# Side-chain choices for a minibinder against a DUF3775 protein

How can a small protein grip a surface where greasy side chains lie among charged and polar ones? It must cover the former while leaving the latter either water or a bonding partner. A DUF3775 domain-containing protein from Alphaproteobacteria poses this problem across a site made of helices and loops.

Target sequence: MELTIPLQTVCFIIMKAREYYAKDVVTEPDPGSNPSDDRGTAVLEDHENDAVEQELRSLIANLSVDEQIDLVALMWLGRDDHATEDWEDVRSDAAREHNEHTADYLFGTPLLADYLADGLSILDYSCSDYEANRL

Starting binder, 70 residues: NPTEAFEVIFKNGTEGLVTFNKETKIIKIYHDGKVGTYDLDKKTFTANKPMPDLTEELLKKIIEKAKSLQ

In silico complex, binder last:
């Protein structure tokens, strides 16, 4: 099995997606807390994530067609809990359905990081093994 | 695949990604919502926003590592 997309690129996407969606997750207040302070805060929280969102969208949009196909196929592999043997079929499906909106599609998937990480694990890859290729 | 990638840790501890296309000789640097582009053949750098954390010294190291992957 071979990926066209470099593993460092996938791992960076996982890290940034987790950063983005972690900042959107508000810690639940104490059970006795009054929820009266919900005025306008959610909108301001979205602006705090603009840089991470822009970075992810730019990175995905700058990938080659084959890299985008790999990325979508990895996400589907993890999302649908496929076996390693399903990779070529899942990738073929992603290639057939590829279009200009890959970045919008992936970024609109809140569990993107978990799905990508699970997809890599199904193919016997781990992001912890690639820290040595740093500058 | 003509594209290589490696991570860069900036001085403030934040991570960036560098991609290098060996066919086009284009280096892209992703950090803090910014995208820098360096053309190895033209020796020119452009960015969508100023990248103050990308020092001249760090850019030289990125270029040297990309060249080693050719």
């Amino acid at each position: 099995m071979e990926l066209t997309i470099p593993l460092q690129t996938v791992c960076f996407i996982i890290m940034k997606a987790r950063e983005y969606y972690a900042k959107d997750v508000v810690t639940e207040p104490d059970p006795g807390s009054n929820p009266s302070d919900d005025r306008g805060t959610a909108v301001l929280e979205d602006h705090e994530n603009d840089a991470v969102e822009q970075e992810l969208r730019s990175l995905i949009a700058n990938l080659s067609v084959d890299e985008q196909i790999d990325l979508v196929a990895l996400m589907w592999l993890g999302r649908d809990d496929h076996a390693t043997e399903d990779w070529e079929d899942v990738r073929s499906d992603a290639a057939r359905e590829h279009n200009e909106h890959t970045a919008d599609y992936l970024f609109g998937t809140p569990l993107l990081a978990d799905y990508l990480a699970d997809g890599l694990s199904i193919l016997d890859y781990s992001c912890s093994d690639y820290e040595a290729n740093r500058l | 695949n003509p594209t290589e990638a490696f991570e860069v840790i900036f001085k403030n501890g934040t991570e960036g990604l560098v991609t290098f296309n060996k066919e086009t000789k284009i280096i892209k640097i992703y950090h803090d919502g910014k995208v820098g582009t360096y053309d190895l053949d033209k020796k020119t750098f452009t960015a969508n926003k100023p990248m103050p954390d990308l020092t001249e010294e760090l850019l030289k190291k990125i270029i040297e590592k990309a060249k080693s992957l050719q």

All structures here are modelled, and each verdict on binding comes from a computed interface rating, not a measurement. Each mutant is compared with the reference, the best design so far, and substitutions are always in the binder.

## 1. G33M

Problem: What happens when loop residue G33 becomes methionine?

Solution: G33M is predicted to be tolerated. The backbone hydrogen bond to target E55 persists, and methionine adds contact with target A51 and V52. Covering more surface brings no clear advantage, so the starting design remains the reference.

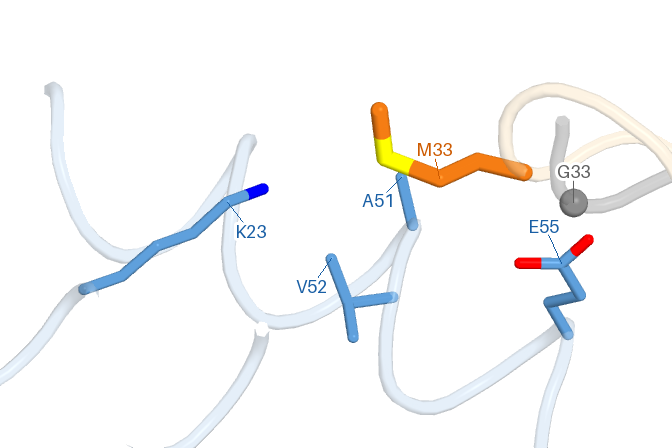
G33M is shown with the old residue in gray, the new one in orange, and target K23, A51, V52 and E55 in blue. The close-ups each come from a single predicted structure, whose polar contacts are dashed; the text follows the consensus of the predictions, so the two can differ.

## 2. L17M

Problem: Can methionine stand in for leucine in strand 2?

Solution: Predicted affinity is far lower with L17M. Leucine rests against target Q8, T9, F12 and L59, whereas methionine keeps only Q8 and F12. Binder K61 and I62 also lose target L135. Leucine's branched shape probably matters as well as its hydrophobicity.

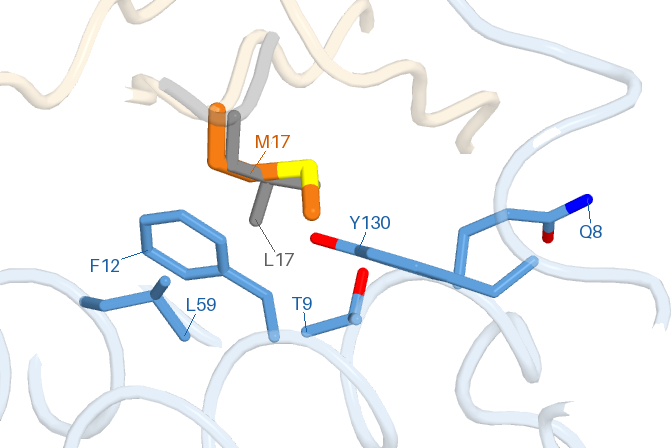
L17M appears with target Q8, T9, F12, L59 and Y130.

## 3. I9W

Problem: How does tryptophan fare in place of I9 in strand 1?

Solution: I9W scores about level with the reference. Both side chains lie against target R134, and the mutant adds a main-chain hydrogen bond with target L135. There seems to be room for bulk but little reward.

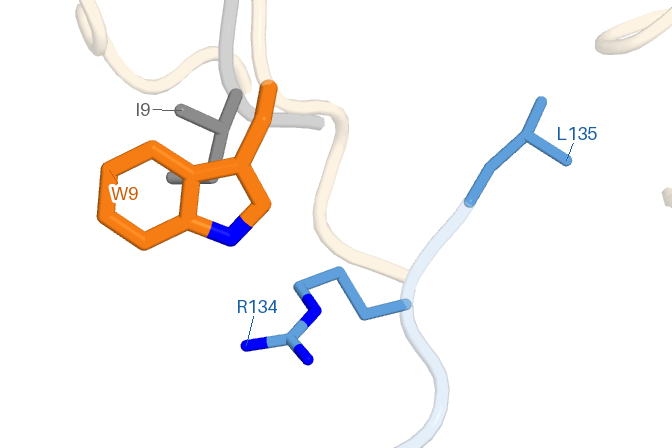
I9W is drawn beside target R134 and L135.

## 4. L17T

Problem: Does threonine suit position 17?

Solution: L17T is strongly disfavored by the calculation. The mutant cannot be placed reliably on the target, so its contacts are unknown. A shorter, more polar residue presumably cannot replace leucine against hydrophobic target F12 and L59.

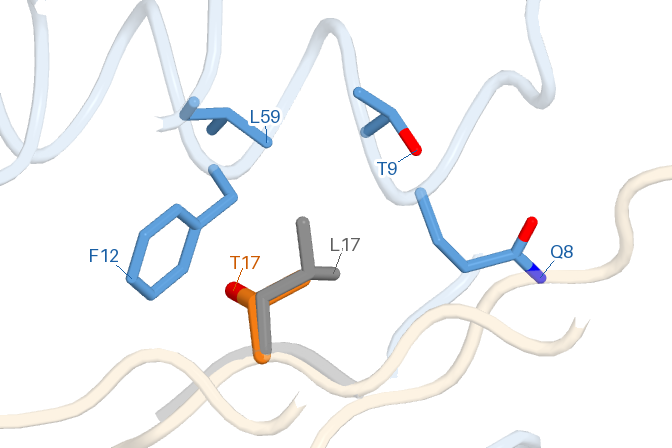
L17T is laid onto the reference pose, with target Q8, T9, F12 and L59.

## 5. A5M

Problem: What follows from lengthening A5, in strand 1, to methionine?

Solution: A5M is predicted to weaken binding greatly. Alanine sits against target P6, while the mutant yields no trustworthy arrangement of the complex. Crowding at a close approach between the chains is a plausible cause.

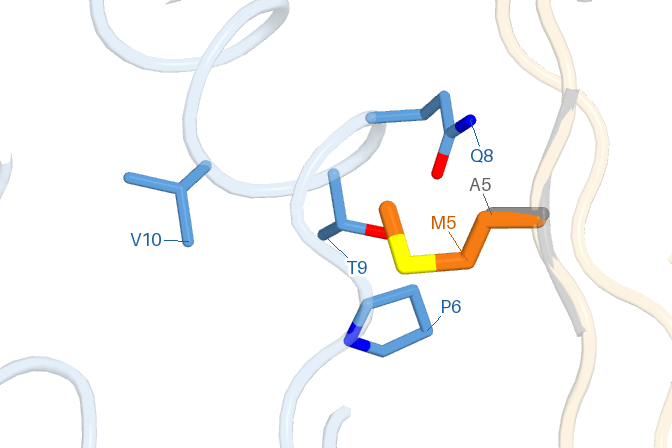
A5M is superimposed on the reference pose near target P6, Q8, T9 and V10.

## 6. T19N

Problem: Does exchanging threonine for asparagine in strand 2 matter?

Solution: T19N leaves predicted affinity essentially unchanged. A glancing contact with target T9 becomes a hydrogen bond. That bond may only repay the cost of taking both polar groups away from water.

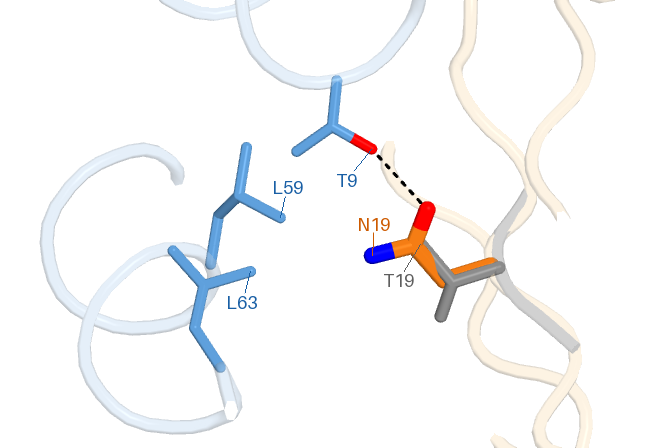
T19N is shown with target T9, L59 and L63.

## 7. G16N

Problem: What does asparagine do in place of G16 in strand 2?

Solution: G16N is far inferior by the score. Glycine only grazes target F12; asparagine grazes target F12 and E55, while binder K61 and I62 lose target L135. These distant losses suggest that the added side chain shifts how the binder sits.

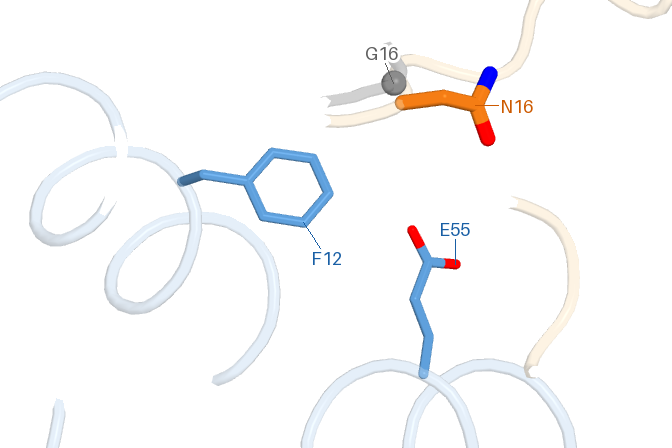
G16N appears beside target F12 and E55.

## 8. A5S

Problem: How does serine compare with alanine at position 5?

Solution: A5S is predicted to weaken binding. Serine keeps the contact with target P6 and adds hydrogen bonds to target T9, including its backbone. Burying a hydroxyl may cost more than these bonds return. Together with A5M, this suggests a small, nonpolar site.

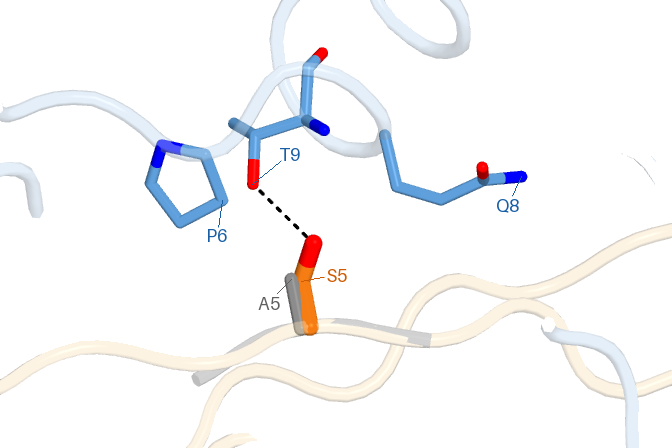
A5S is drawn with target P6, Q8 and T9.

## 9. N1I

Problem: What if the binder's first residue becomes isoleucine?

Solution: The calculation is indifferent to N1I. In the opening loop, asparagine touches target T4 and hydrogen-bonds to its backbone, whereas isoleucine finds no lasting partner. Those terminal contacts appear dispensable.

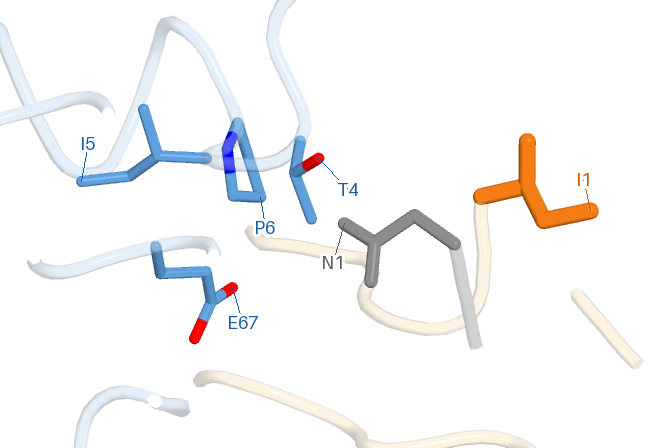
N1I is shown with target T4, I5, P6 and E67.

## 10. E7Y

Problem: What comes of replacing glutamate with tyrosine in strand 1?

Solution: E7Y is predicted to strengthen binding, and this mutant becomes the reference. The salt bridge to target R134 gives way to packing against target Q8, F12 and R134, plus a hydrogen bond to the Q8 backbone. Main-chain pairing with target L135 now extends to N133, although binder E15 loses target M15. The ring may help by spanning the target's helix and terminal loop.

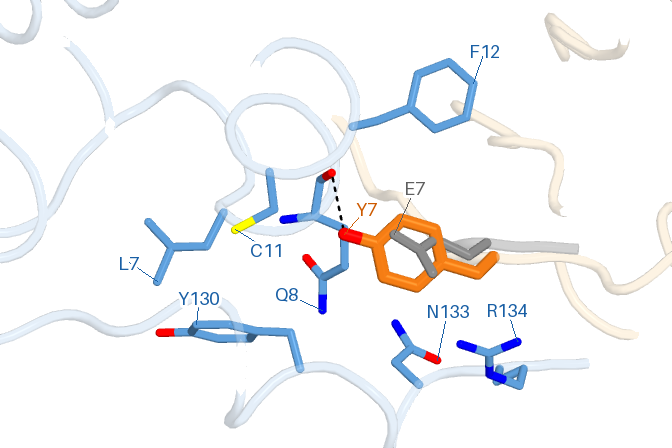
E7Y appears among target Q8, F12, Y130, N133 and R134.

## 11. G16K

Problem: How does a positive charge fare at position 16?

Solution: G16K is predicted to be very damaging. Where glycine just brushes target F12, lysine forms a salt bridge with target E55 but also approaches the target's own K16. Binder L17 loses target Q8, and binder Y30 loses target F12. Repulsion may contribute, but neutral asparagine also fares badly, pointing to a problem of fit.

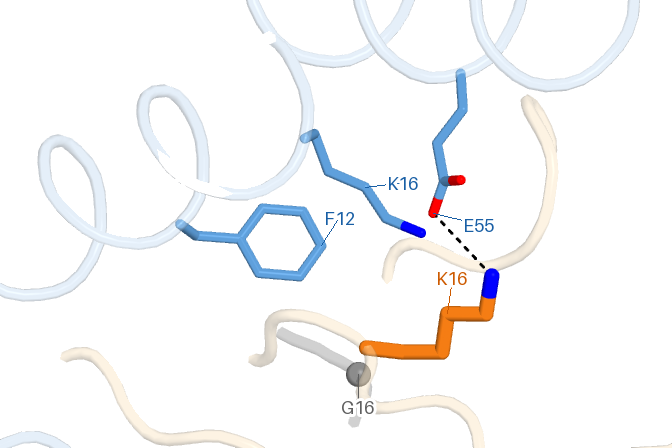
G16K is drawn with target F12, K16 and E55.

## 12. G16Y

Problem: Does an aromatic ring at position 16 suit nearby target F12?

Solution: Predicted affinity falls sharply with G16Y. Tyrosine makes no stable target contact, and binder Y7 and E15 lose their interactions with target R134. With three different replacements disfavored, glycine's tiny size or backbone freedom is probably what counts.

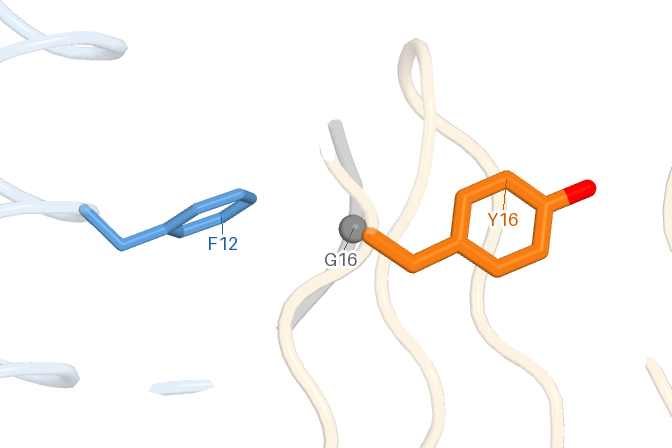
G16Y is shown beside target F12.

## 13. K28N

Problem: What is the effect of trading lysine for asparagine in strand 3?

Solution: K28N is favored by the calculation and joins E7Y in the reference. Either residue makes only marginal contact with target N62, while elsewhere binder T3 gains contact with target P6. The local contacts do not explain the gain.

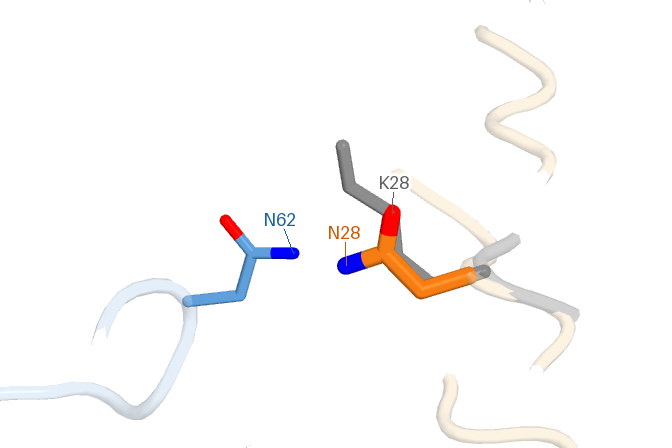
K28N appears next to target N62.

## 14. K61R

Problem: Does arginine differ from lysine at position 61 in the binder's helix?

Solution: K61R makes little difference to the score and is not kept. Both residues merely skim target L135, so the change of charged group probably has little to act on.

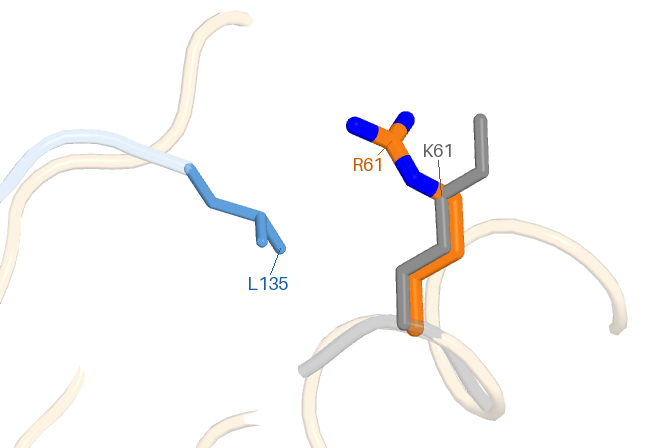
K61R is drawn with target L135.

## 15. Y7F

Problem: What happens when binder Y7 loses its hydroxyl?

Solution: Y7F is predicted to be tolerated. Phenylalanine retains the main-chain pairing and the packing against target Q8, F12 and Y130. It gives up the hydrogen bond to the target Q8 backbone and the contact with target R134, so neither seems essential. Tyrosine stays.

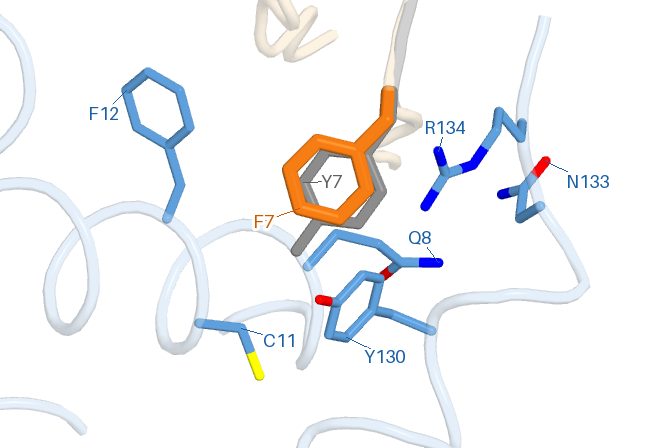
Y7F is shown among target Q8, F12, Y130, N133 and R134.

## 16. K65R

Problem: How does arginine perform at helix position 65?

Solution: With K65R, predicted affinity holds steady. Arginine lies against target L135 as lysine does, and adds a hydrogen bond to the backbone of target R134. Their similar hydrocarbon stems may be what matters, and lysine is retained.

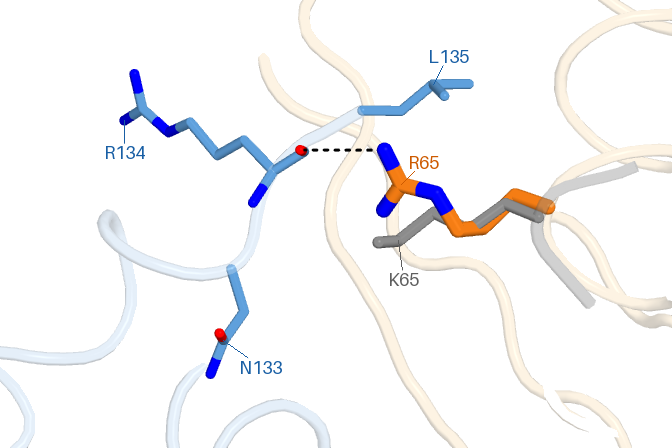
K65R appears with target N133, R134 and L135.

## 17. Y7E

Problem: What if position 7 returns to glutamate, now alongside binder N28?

Solution: Y7E scores about the same as the reference, which keeps tyrosine. The ring's contacts with target Q8, F12 and Y130 vanish, but main-chain bonds to target N133 and L135 persist. Glutamate takes over the salt bridge to target R134 from binder E15. Tyrosine's earlier advantage may therefore depend on context, perhaps because glutamate now pairs with target N133 too.

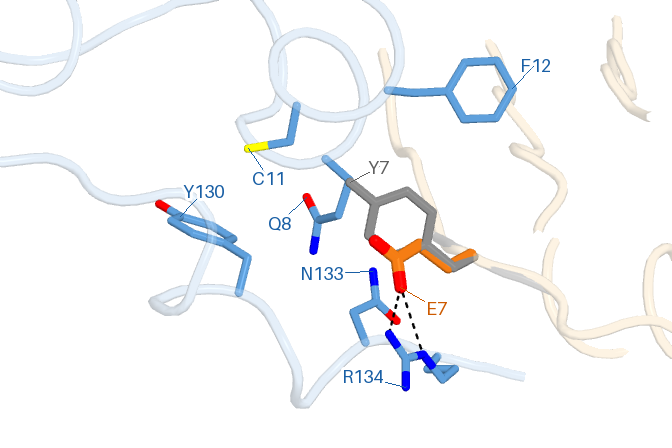
Y7E is drawn among target Q8, F12, Y130, N133 and R134.

## 18. F6L

Problem: Can leucine replace phenylalanine in strand 1?

Solution: F6L is neither favored nor disfavored by the calculation, and is not carried forward. Leucine keeps the contact with target L135 but loses target N133, and binder I9 loses target R134. A smaller hydrophobic residue seems sufficient.

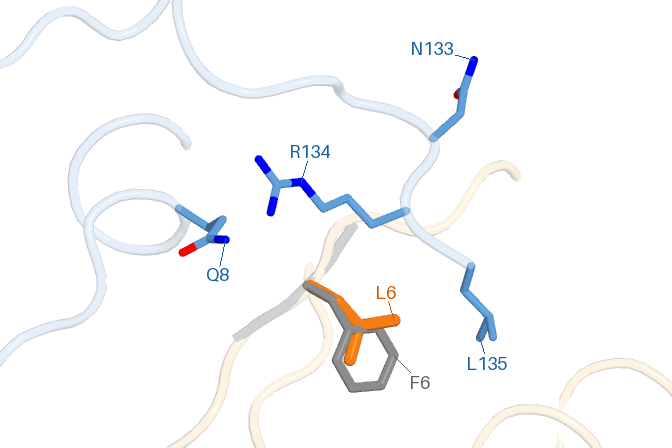
F6L is shown with target Q8, N133, R134 and L135.

## 19. D32K

Problem: What does reversing the charge at loop position 32 do?

Solution: D32K is predicted to weaken binding markedly. Aspartate hardly reaches target E55, whereas lysine's backbone hydrogen-bonds to it, and binder K61 gains contact with target L135. These contacts leave the decline unexplained.

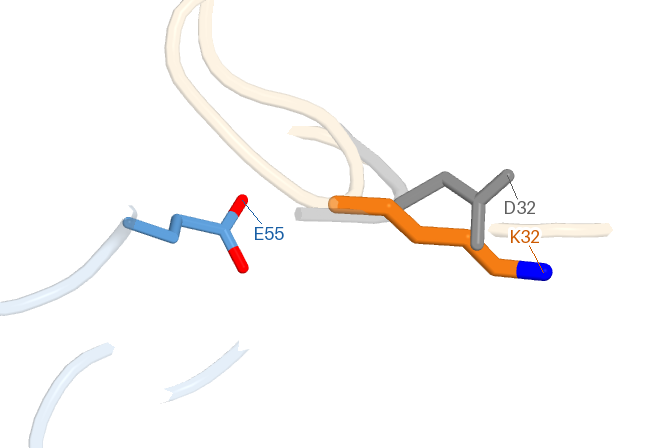
D32K appears beside target E55.

## The resulting design

The overall best carries E7Y and K28N, and is far superior to the start by the score.

Final sequence: NPTEAFYVIFKNGTEGLVTFNKETKIINIYHDGKVGTYDLDKKTFTANKPMPDLTEELLKKIIEKAKSLQ

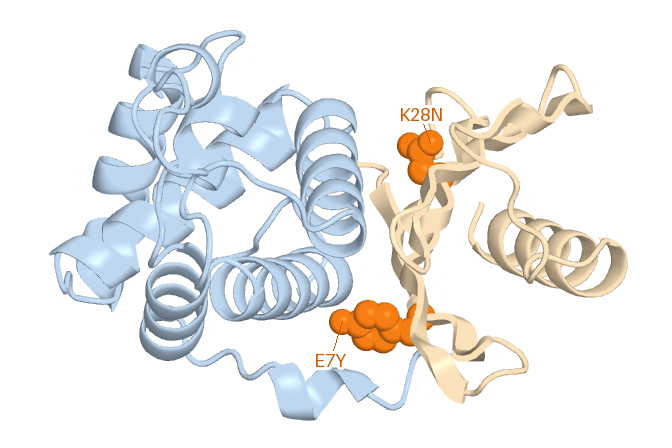
The final complex shows the target in pale blue, the binder in pale orange, and side chains that differ from the start as orange spheres.

## What this target wants from a binder

The predictions favor a binder whose first strand pairs with the backbone of target N133 and L135, while binder F6, V8, I62 and K65 gather around that leucine. At binder position 7, tyrosine or phenylalanine also reaches target Q8, F12 and Y130, though glutamate scores comparably once binder N28 is present. Asparagine is preferred to lysine at position 28 for unclear reasons.

Against the target's helices, the favored arrangement places binder L17 and Y30 on target F12 and L59, with backbone hydrogen bonds from binder H31 and G33 to target E55. The role of Y30 rests on modelled contacts alone.

The clearest predicted preferences are alanine at binder position 5, glycine at 16, leucine at 17 and aspartate over lysine at 32. Positions 1, 6, 9, 19, 33, 61 and 65 each accept the one alternative tried. The calculations argue against enlarging the small residues at 5 and 16, or giving up a close fit for an extra hydrogen bond or salt bridge.